The starting design was a nanobody that sat against the helices of a DUF1048 domain-containing protein from an unclassified Amycolatopsis, using its CDR loops and part of its framework. Every structure and binding outcome here was computed, not measured.

Target: MGIQEAIEGKKQWRAQMARVKALPPDYRIVYKEIQKYVFKVGVLESLGEPPLSGIVDFFEEGAAAGKGALELIGADVAAFCDDLLEESRT

Starting design: QVQLQESGGGLVQAGGSLRLSCAASGYLSGIIPIGWYRQAPGKEREFVAAILKNGNAYYADSVKGRFTISRDNAKNTVYLQMNSLKPEDTAVYYCAARHMFISGRSYWGQGTQVTVSS

A model of the two together, with the target as the first chain:
Amino acid sequence: MGIQEAIEGKKQWRAQMARVKALPPDYRIVYKEIQKYVFKVGVLESLGEPPLSGIVDFFEEGAAAGKGALELIGADVAAFCDDLLEESRT
Amino acid sequence: QVQLQESGGGLVQAGGSLRLSCAASGYLSGIIPIGWYRQAPGKEREFVAAILKNGNAYYADSVKGRFTISRDNAKNTVYLQMNSLKPEDTAVYYCAARHMFISGRSYWGQGTQVTVSS
Repeated sequence: MGIQEAIEGKKQWRAQMARVKALPPDYRIVYKEIQKYVFKVGVLESLGEPPLSGIVDFFEEGAAAGKGALELIGADVAAFCDDLLEESRT
Repeated sequence: QVQLQESGGGLVQAGGSLRLSCAASGYLSGIIPIGWYRQAPGKEREFVAAILKNGNAYYADSVKGRFTISRDNAKNTVYLQMNSLKPEDTAVYYCAARHMFISGRSYWGQGTQVTVSS
């Protein structure tokens, strides 16, 4: 990874964290749970930079549509994460 | 891989209706929403509506009550019923399956033009 790529990656990660911080509280909690779950399985680095950018897009759309986080993904966050990880495998 | 093909666009008068279809081929897990986005000339692309495989749907405020998204899982096809159309709804409508981990890996259709005349 080159120096310019490392600087760009850090900027993208910080921008993503700012987006997460701007989400309603229930979405922030669920995002952190998803992040912990995916990190525990050890696949984050293989899922791109920054990881979970698609989840942030999804949550922003759901929040703007007036959906609560668990209303959007269901009450079983672990089941959602299992399904998400199954999709990440080719 | 997932491939998406839109159909059903066209010209319609204000107050009229159109039904867009998005046929998906390939495997999609039930957690990947398939949705509609639109882009008018000179404007940024905006979210319209999306639906998960389990039928859970969500909408942009600008279309709530007028547009209904639905999904036929047997045909792997998503529909957007657009009622009470306004000239402001004129845009190219894109079907998309959003990649949950990486924004750049999302699958997009070619787009279908919807034109609403006053």

Numbering runs sequentially along each chain and follows no antibody scheme. The binder's P33, L52, Y58 and M100 gathered around target F58, while its Y37, F47 and Y58 met target E61. CDR1 lay along the target's C-terminal region, from F80 to E87. In CDR2, N56 hydrogen-bonded to the target backbone, and in CDR3, R98 formed a salt bridge with target D57.

The predicted verdict on the first mutation, N56W in CDR2, was greatly reduced binding. The asparagine had hydrogen-bonded to the backbone of target E71 and L72, and with tryptophan the binder could not be placed reliably. A small amide can approach a backbone closely, and the bulky indole probably could not reproduce that fit. The starting sequence remained the working design.

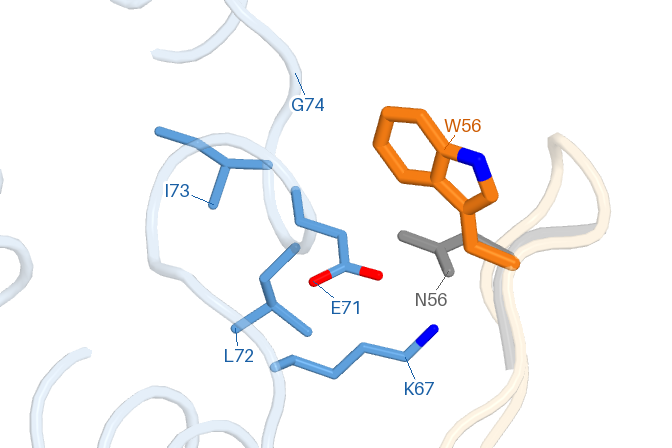
N56W is laid onto the earlier pose near target K67 and E71 to G74, with the old side chain gray, the new one orange and target residues blue. In every panel, a dashed line is a polar contact in that particular model; the text counts only contacts that most of the models share.

Introducing S29Y into CDR1 raised the predicted affinity. Serine had touched and hydrogen-bonded to target E87, whereas tyrosine lay against target S46, L85 and E87 and hydrogen-bonded to S46. The pose shifted: binder G26 and Y27 reached target T90 and R89, respectively, while binder I31 left target F80, D83 and L84. The ring's broader surface may have helped settle CDR1 along the target's tail. This variant became the working design.

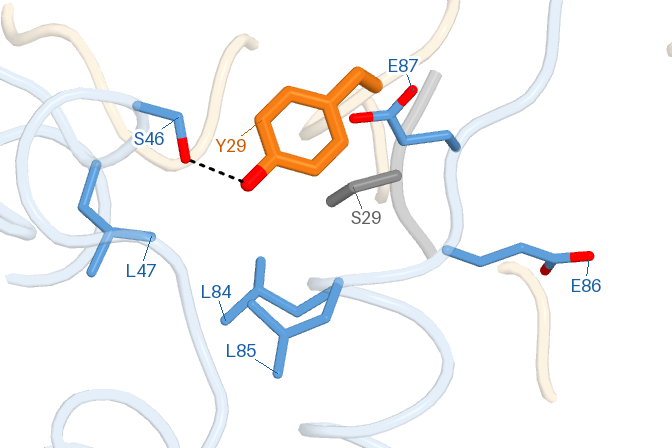
S29Y is shown near target S46, L85 and E87, with the old binder laid onto the new pose.

The binder was next altered by R98L in CDR3, which sharply loosened its predicted grip. In the working design, the arginine rested on target F58 and formed a salt bridge with target E61. The leucine variant gave no trustworthy pose and was dropped. Leucine offers hydrocarbon but lacks arginine's reach and charge, which likely mattered beside this acidic helix.

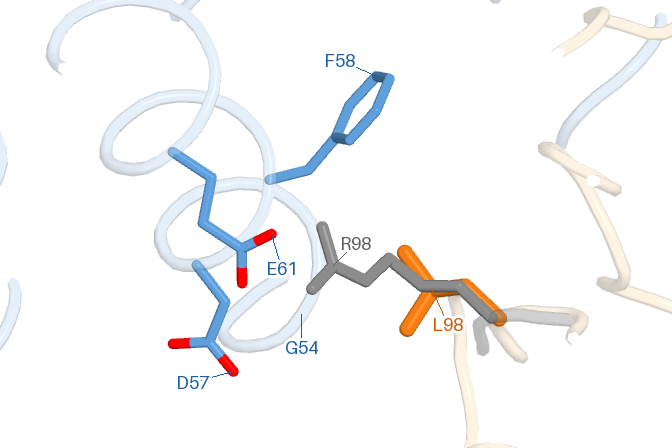
R98L is overlaid on the earlier pose beside target G54, D57, F58 and E61.

For Y29V in CDR1, the computed verdict was much weaker binding. The tyrosine had spanned target S46, L85 and E87, and no dependable complex emerged with valine. A short, branched side chain may have been unable to cover that surface or may have constrained the loop badly. Tyrosine stayed.

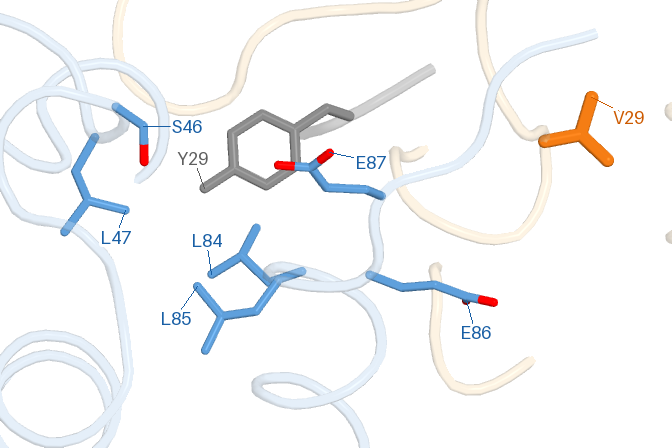
Y29V is placed on the earlier pose near target S46, L85 and E87.

Putting Y27D into CDR1 lowered the predicted affinity, and it was not kept. Tyrosine had leaned on target R89, but aspartate found no lasting partner, despite a charge that could in principle pair with arginine. Binder G26 and L28 also lost their hydrogen bonds to target T90 and S88, although framework Y37 and F47 gained contact with target E61. The ring probably helped keep the target's tail aligned with the loop.

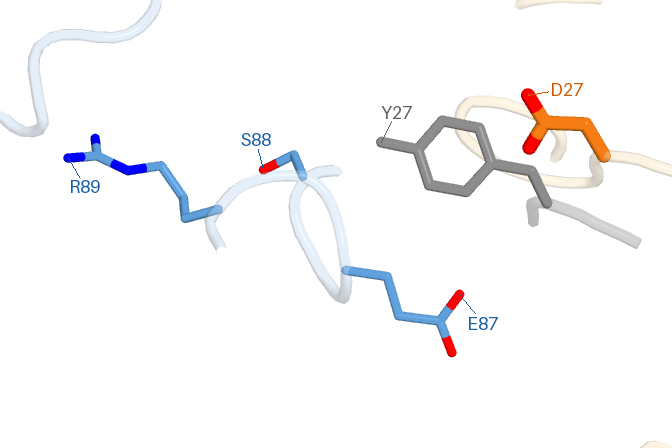
Y27D is shown beside target E87, S88 and R89.

With L52G in CDR2, the modelled grip loosened. Leucine had nestled against target I73 and F80, while glycine made no steady contact. New contacts elsewhere, including binder G30 with target L84 and binder F101 with target L85, did not compensate. Removing the side chain likely left a hydrophobic patch poorly covered, and leucine was retained.

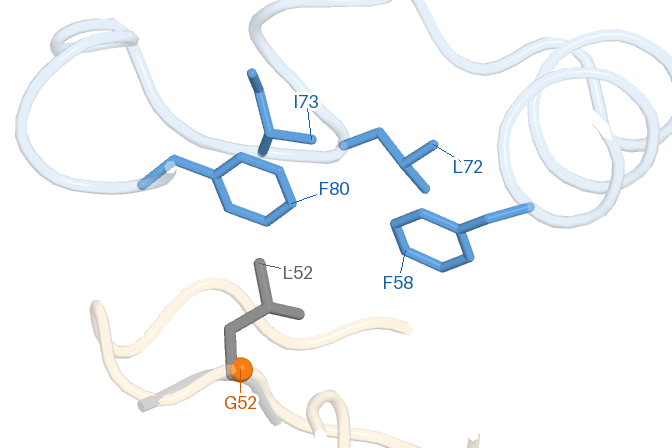
Binder mutation L52G is shown among target F58, L72, I73 and F80.

The verdict on Y29F in CDR1 was essentially unchanged predicted binding. Phenylalanine still lay against target S46, L85 and E87 but lacked the hydrogen bond to S46. Elsewhere, binder G30 and Y58 gained hydrogen bonds to the target backbone, and binder G104 lost its bond to target D57. The comparison suggested that the ring mattered more than its hydroxyl. The working design kept Y29.

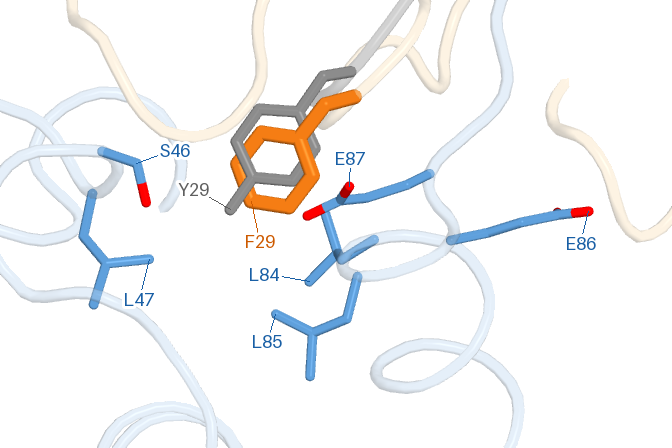
Y29F appears with target S46, L85 and E87.

Introducing G26I into CDR1 reduced the computed affinity. The glycine backbone had hydrogen-bonded to target T90, but isoleucine made no stable contact and the pose moved. Binder Y27 and L28 came away from target R89 and S88, and binder Y29 lost its bond to target S46, while the framework gained contact with target E61. Glycine's flexibility or small size may have allowed the close pairing with the tail, and it was kept.

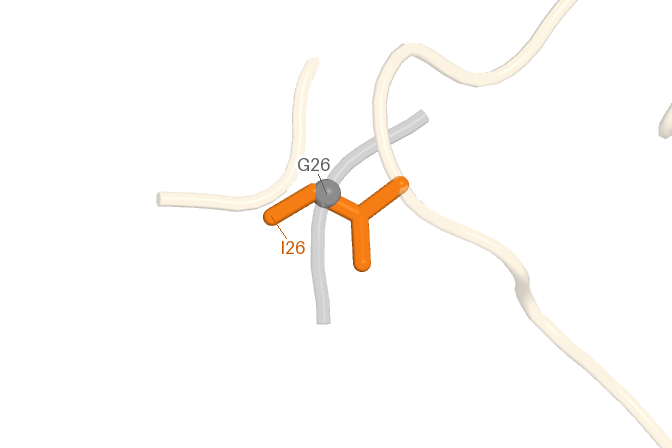
G26I is shown with the old binder laid onto the new pose and no target residue near enough to draw.

Altering CDR3 by I102E tightened the predicted grip. Both residues only grazed target G48, S53 and G54, so the local contacts did not explain the gain. Farther away, binder Y37 and F47 engaged target E61, while binder Y29 left target S46 and binder L52 left target I73. Glutamate may simply have suited a largely exposed position better. The mutation joined S29Y in the working design.

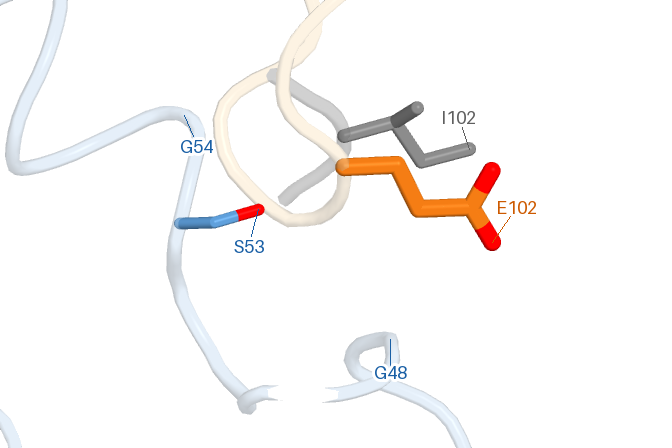
I102E is shown next to target G48, S53 and G54.

The prediction for N56K in CDR2 was reduced binding. Lysine preserved the hydrogen bond to the backbone of target E71 but lost that to L72. Binder Y58 picked up a bond to that L72 backbone and binder Y29 regained target S46, yet framework Y37 and F47 lost target E61. Together with the tryptophan result, this suggested that the site favored asparagine's compact amide, which stayed.

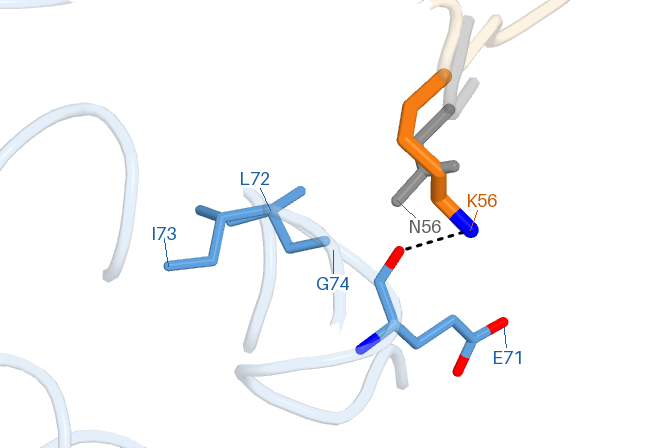
N56K is shown alongside target E71, L72, I73 and G74.

Bringing R105Y into CDR3 raised the modelled affinity. Arginine had no consistent partner on the target, whereas tyrosine hydrogen-bonded to target E61. Binder I32 also traded target D83 for G54, I55 and F58, while binder M100 gave up some contact with target G54 and I55. Both the new bond and the more hydrophobic setting of I32 could have contributed. The mutation was carried forward with S29Y and I102E.

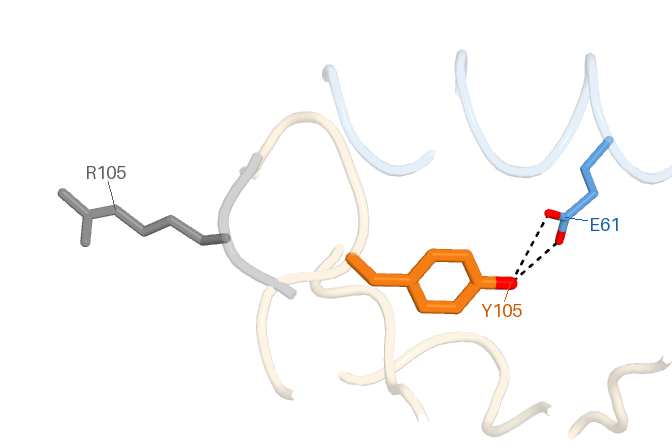
R105Y is shown near target E61, with the old binder laid onto the new pose.

When CDR1 was altered by Y29G, the predicted grip weakened. By this stage the tyrosine rested on target L85, and glycine merely brushed target L84, E87 and S88. Binder G26 and Y27 lost target T90 and R89, although binder M100 gained a backbone bond to target I55. The ring thus appeared to support its neighbors as well as making its own contact, and it was retained.

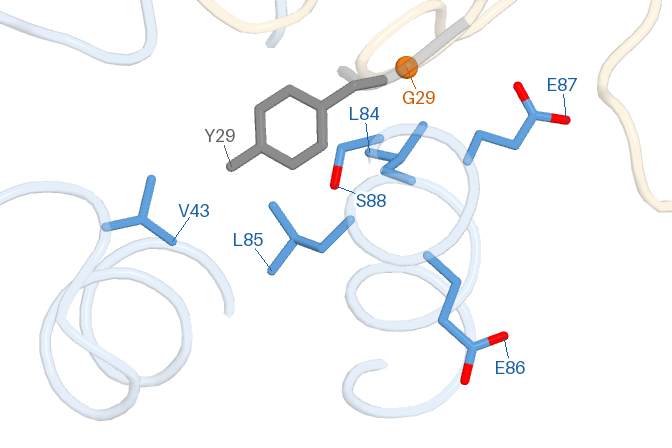
Y29G appears with target V43 and L84 to S88.

The computed verdict on L52M in CDR2 was weaker binding. Leucine had touched target F58 and F80, while methionine touched F58 and L72. Binder I32, K53 and F101 also lost contact with target G54, D83 and V43, respectively. Since both glycine and methionine fell short, the site probably needed leucine's branched shape as well as hydrophobic bulk. The variant was set aside.

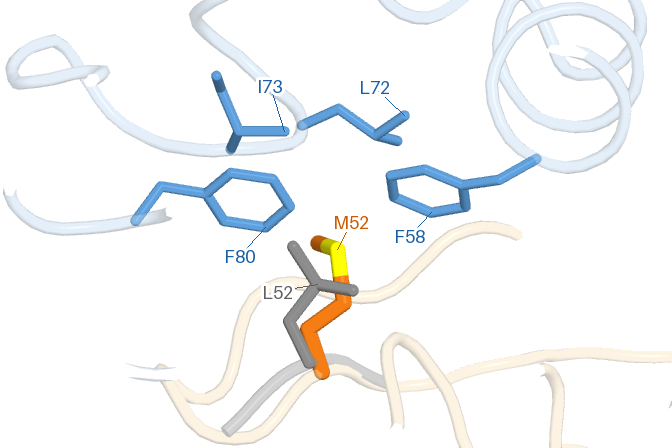
Binder mutation L52M is drawn among target F58, L72, I73 and F80.

Introducing Y29D into CDR1 greatly lowered the predicted affinity. Aspartate exchanged the contact with target L85 for E86 and E87 and hydrogen-bonded to the backbone of target S88. Binder G26 and Y27 again lost target T90 and R89. Placing a negative charge beside glutamates plausibly added to the cost of removing the ring, and the working design was left as it was.

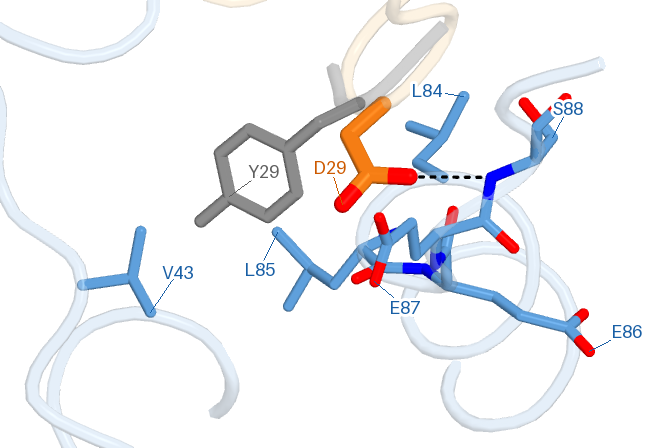
Y29D is shown near target L85, E86, E87 and S88.

Changing CDR2 by Y58H loosened the computed grip. Tyrosine had spread across target F58, E61, G62, A65, K67 and L72 and hydrogen-bonded to E61. Histidine held only K67 and L72. Binder Y37 and F47 also lost interactions with target E61, as did binder K64 with target A65. The smaller, more polar ring apparently could not span this surface, so tyrosine remained.

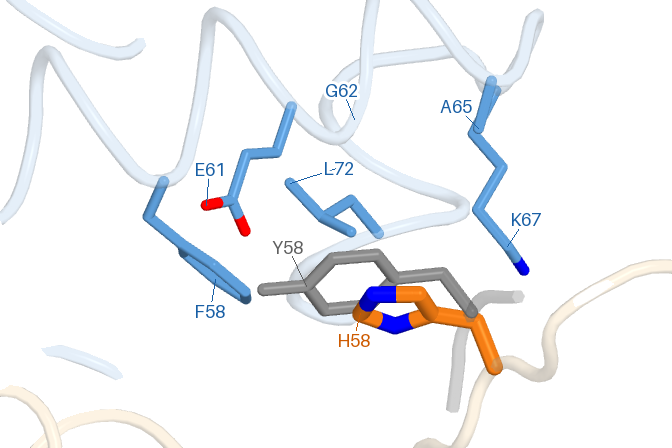
Y58H is shown against target F58, E61, G62, A65, K67 and L72.

The verdict on I31Y in CDR1 was far weaker predicted binding, and it was not adopted. Either side chain only skimmed target L84, so direct contact did not account for the loss. Binder G26 lost its bonds to target T90 and binder Y27 no longer lay against target E87, although binder K53 gained a salt bridge with that glutamate. The larger ring may have disturbed the loop's shape.

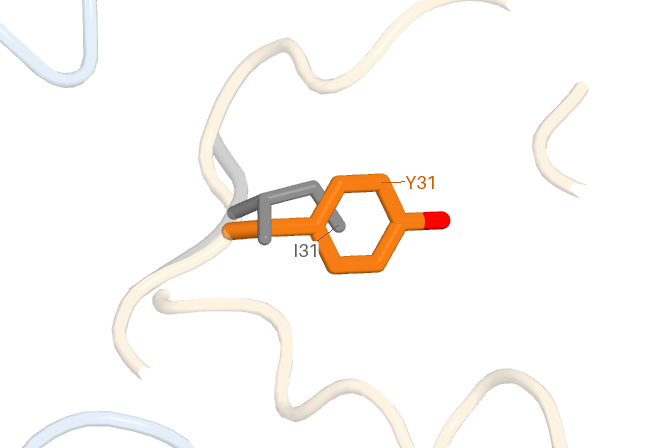
I31Y is shown with no target residue close enough to be drawn.

The best design overall carried S29Y, I102E and R105Y. Its predicted binding was far better than that of the starting design, and its interface was modelled with confidence.

Final design: QVQLQESGGGLVQAGGSLRLSCAASGYLYGIIPIGWYRQAPGKEREFVAAILKNGNAYYADSVKGRFTISRDNAKNTVYLQMNSLKPEDTAVYYCAARHMFESGYSYWGQGTQVTVSS

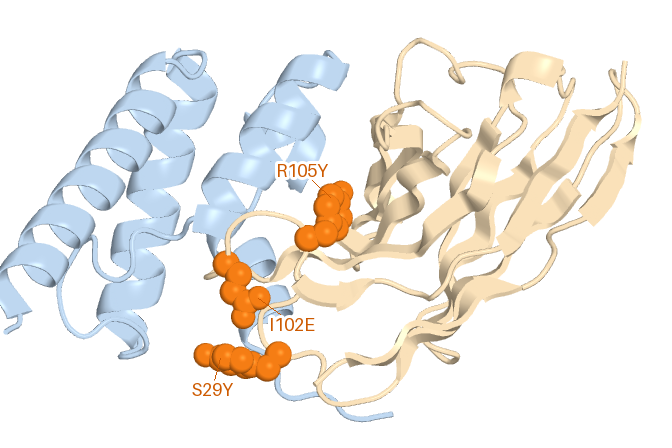
The whole final complex is shown with the target pale blue, the binder pale orange and the side chains changed by S29Y, I102E and R105Y as orange spheres.

The predictions favored a binder that covered the target's hydrophobic I55, F58, F80 and L84 and supplied partners for the acidic residues beside them. Binder I32, P33, L52 and M100 provided the cover, with leucine preferred at 52, and binder F101 extended it to target V43, L44 and L52. Around target D57 and E61, the favored residues were a long, positive arginine at 98 and hydrogen-bonding tyrosines at 58 and 105. A compact asparagine at 56 suited the backbone of target E71 and L72, and glutamate did better than isoleucine at 102, for reasons that remained unclear.

Along the target's tail, from L85 to T90, the predictions favored glycine at binder position 26, tyrosine at 27 and an aromatic ring, either tyrosine or phenylalanine, at 29. They argued against aspartate at 27 or 29, valine or glycine at 29, added bulk at 26, 31 or 56, and smaller side chains at 52, 58 or 98.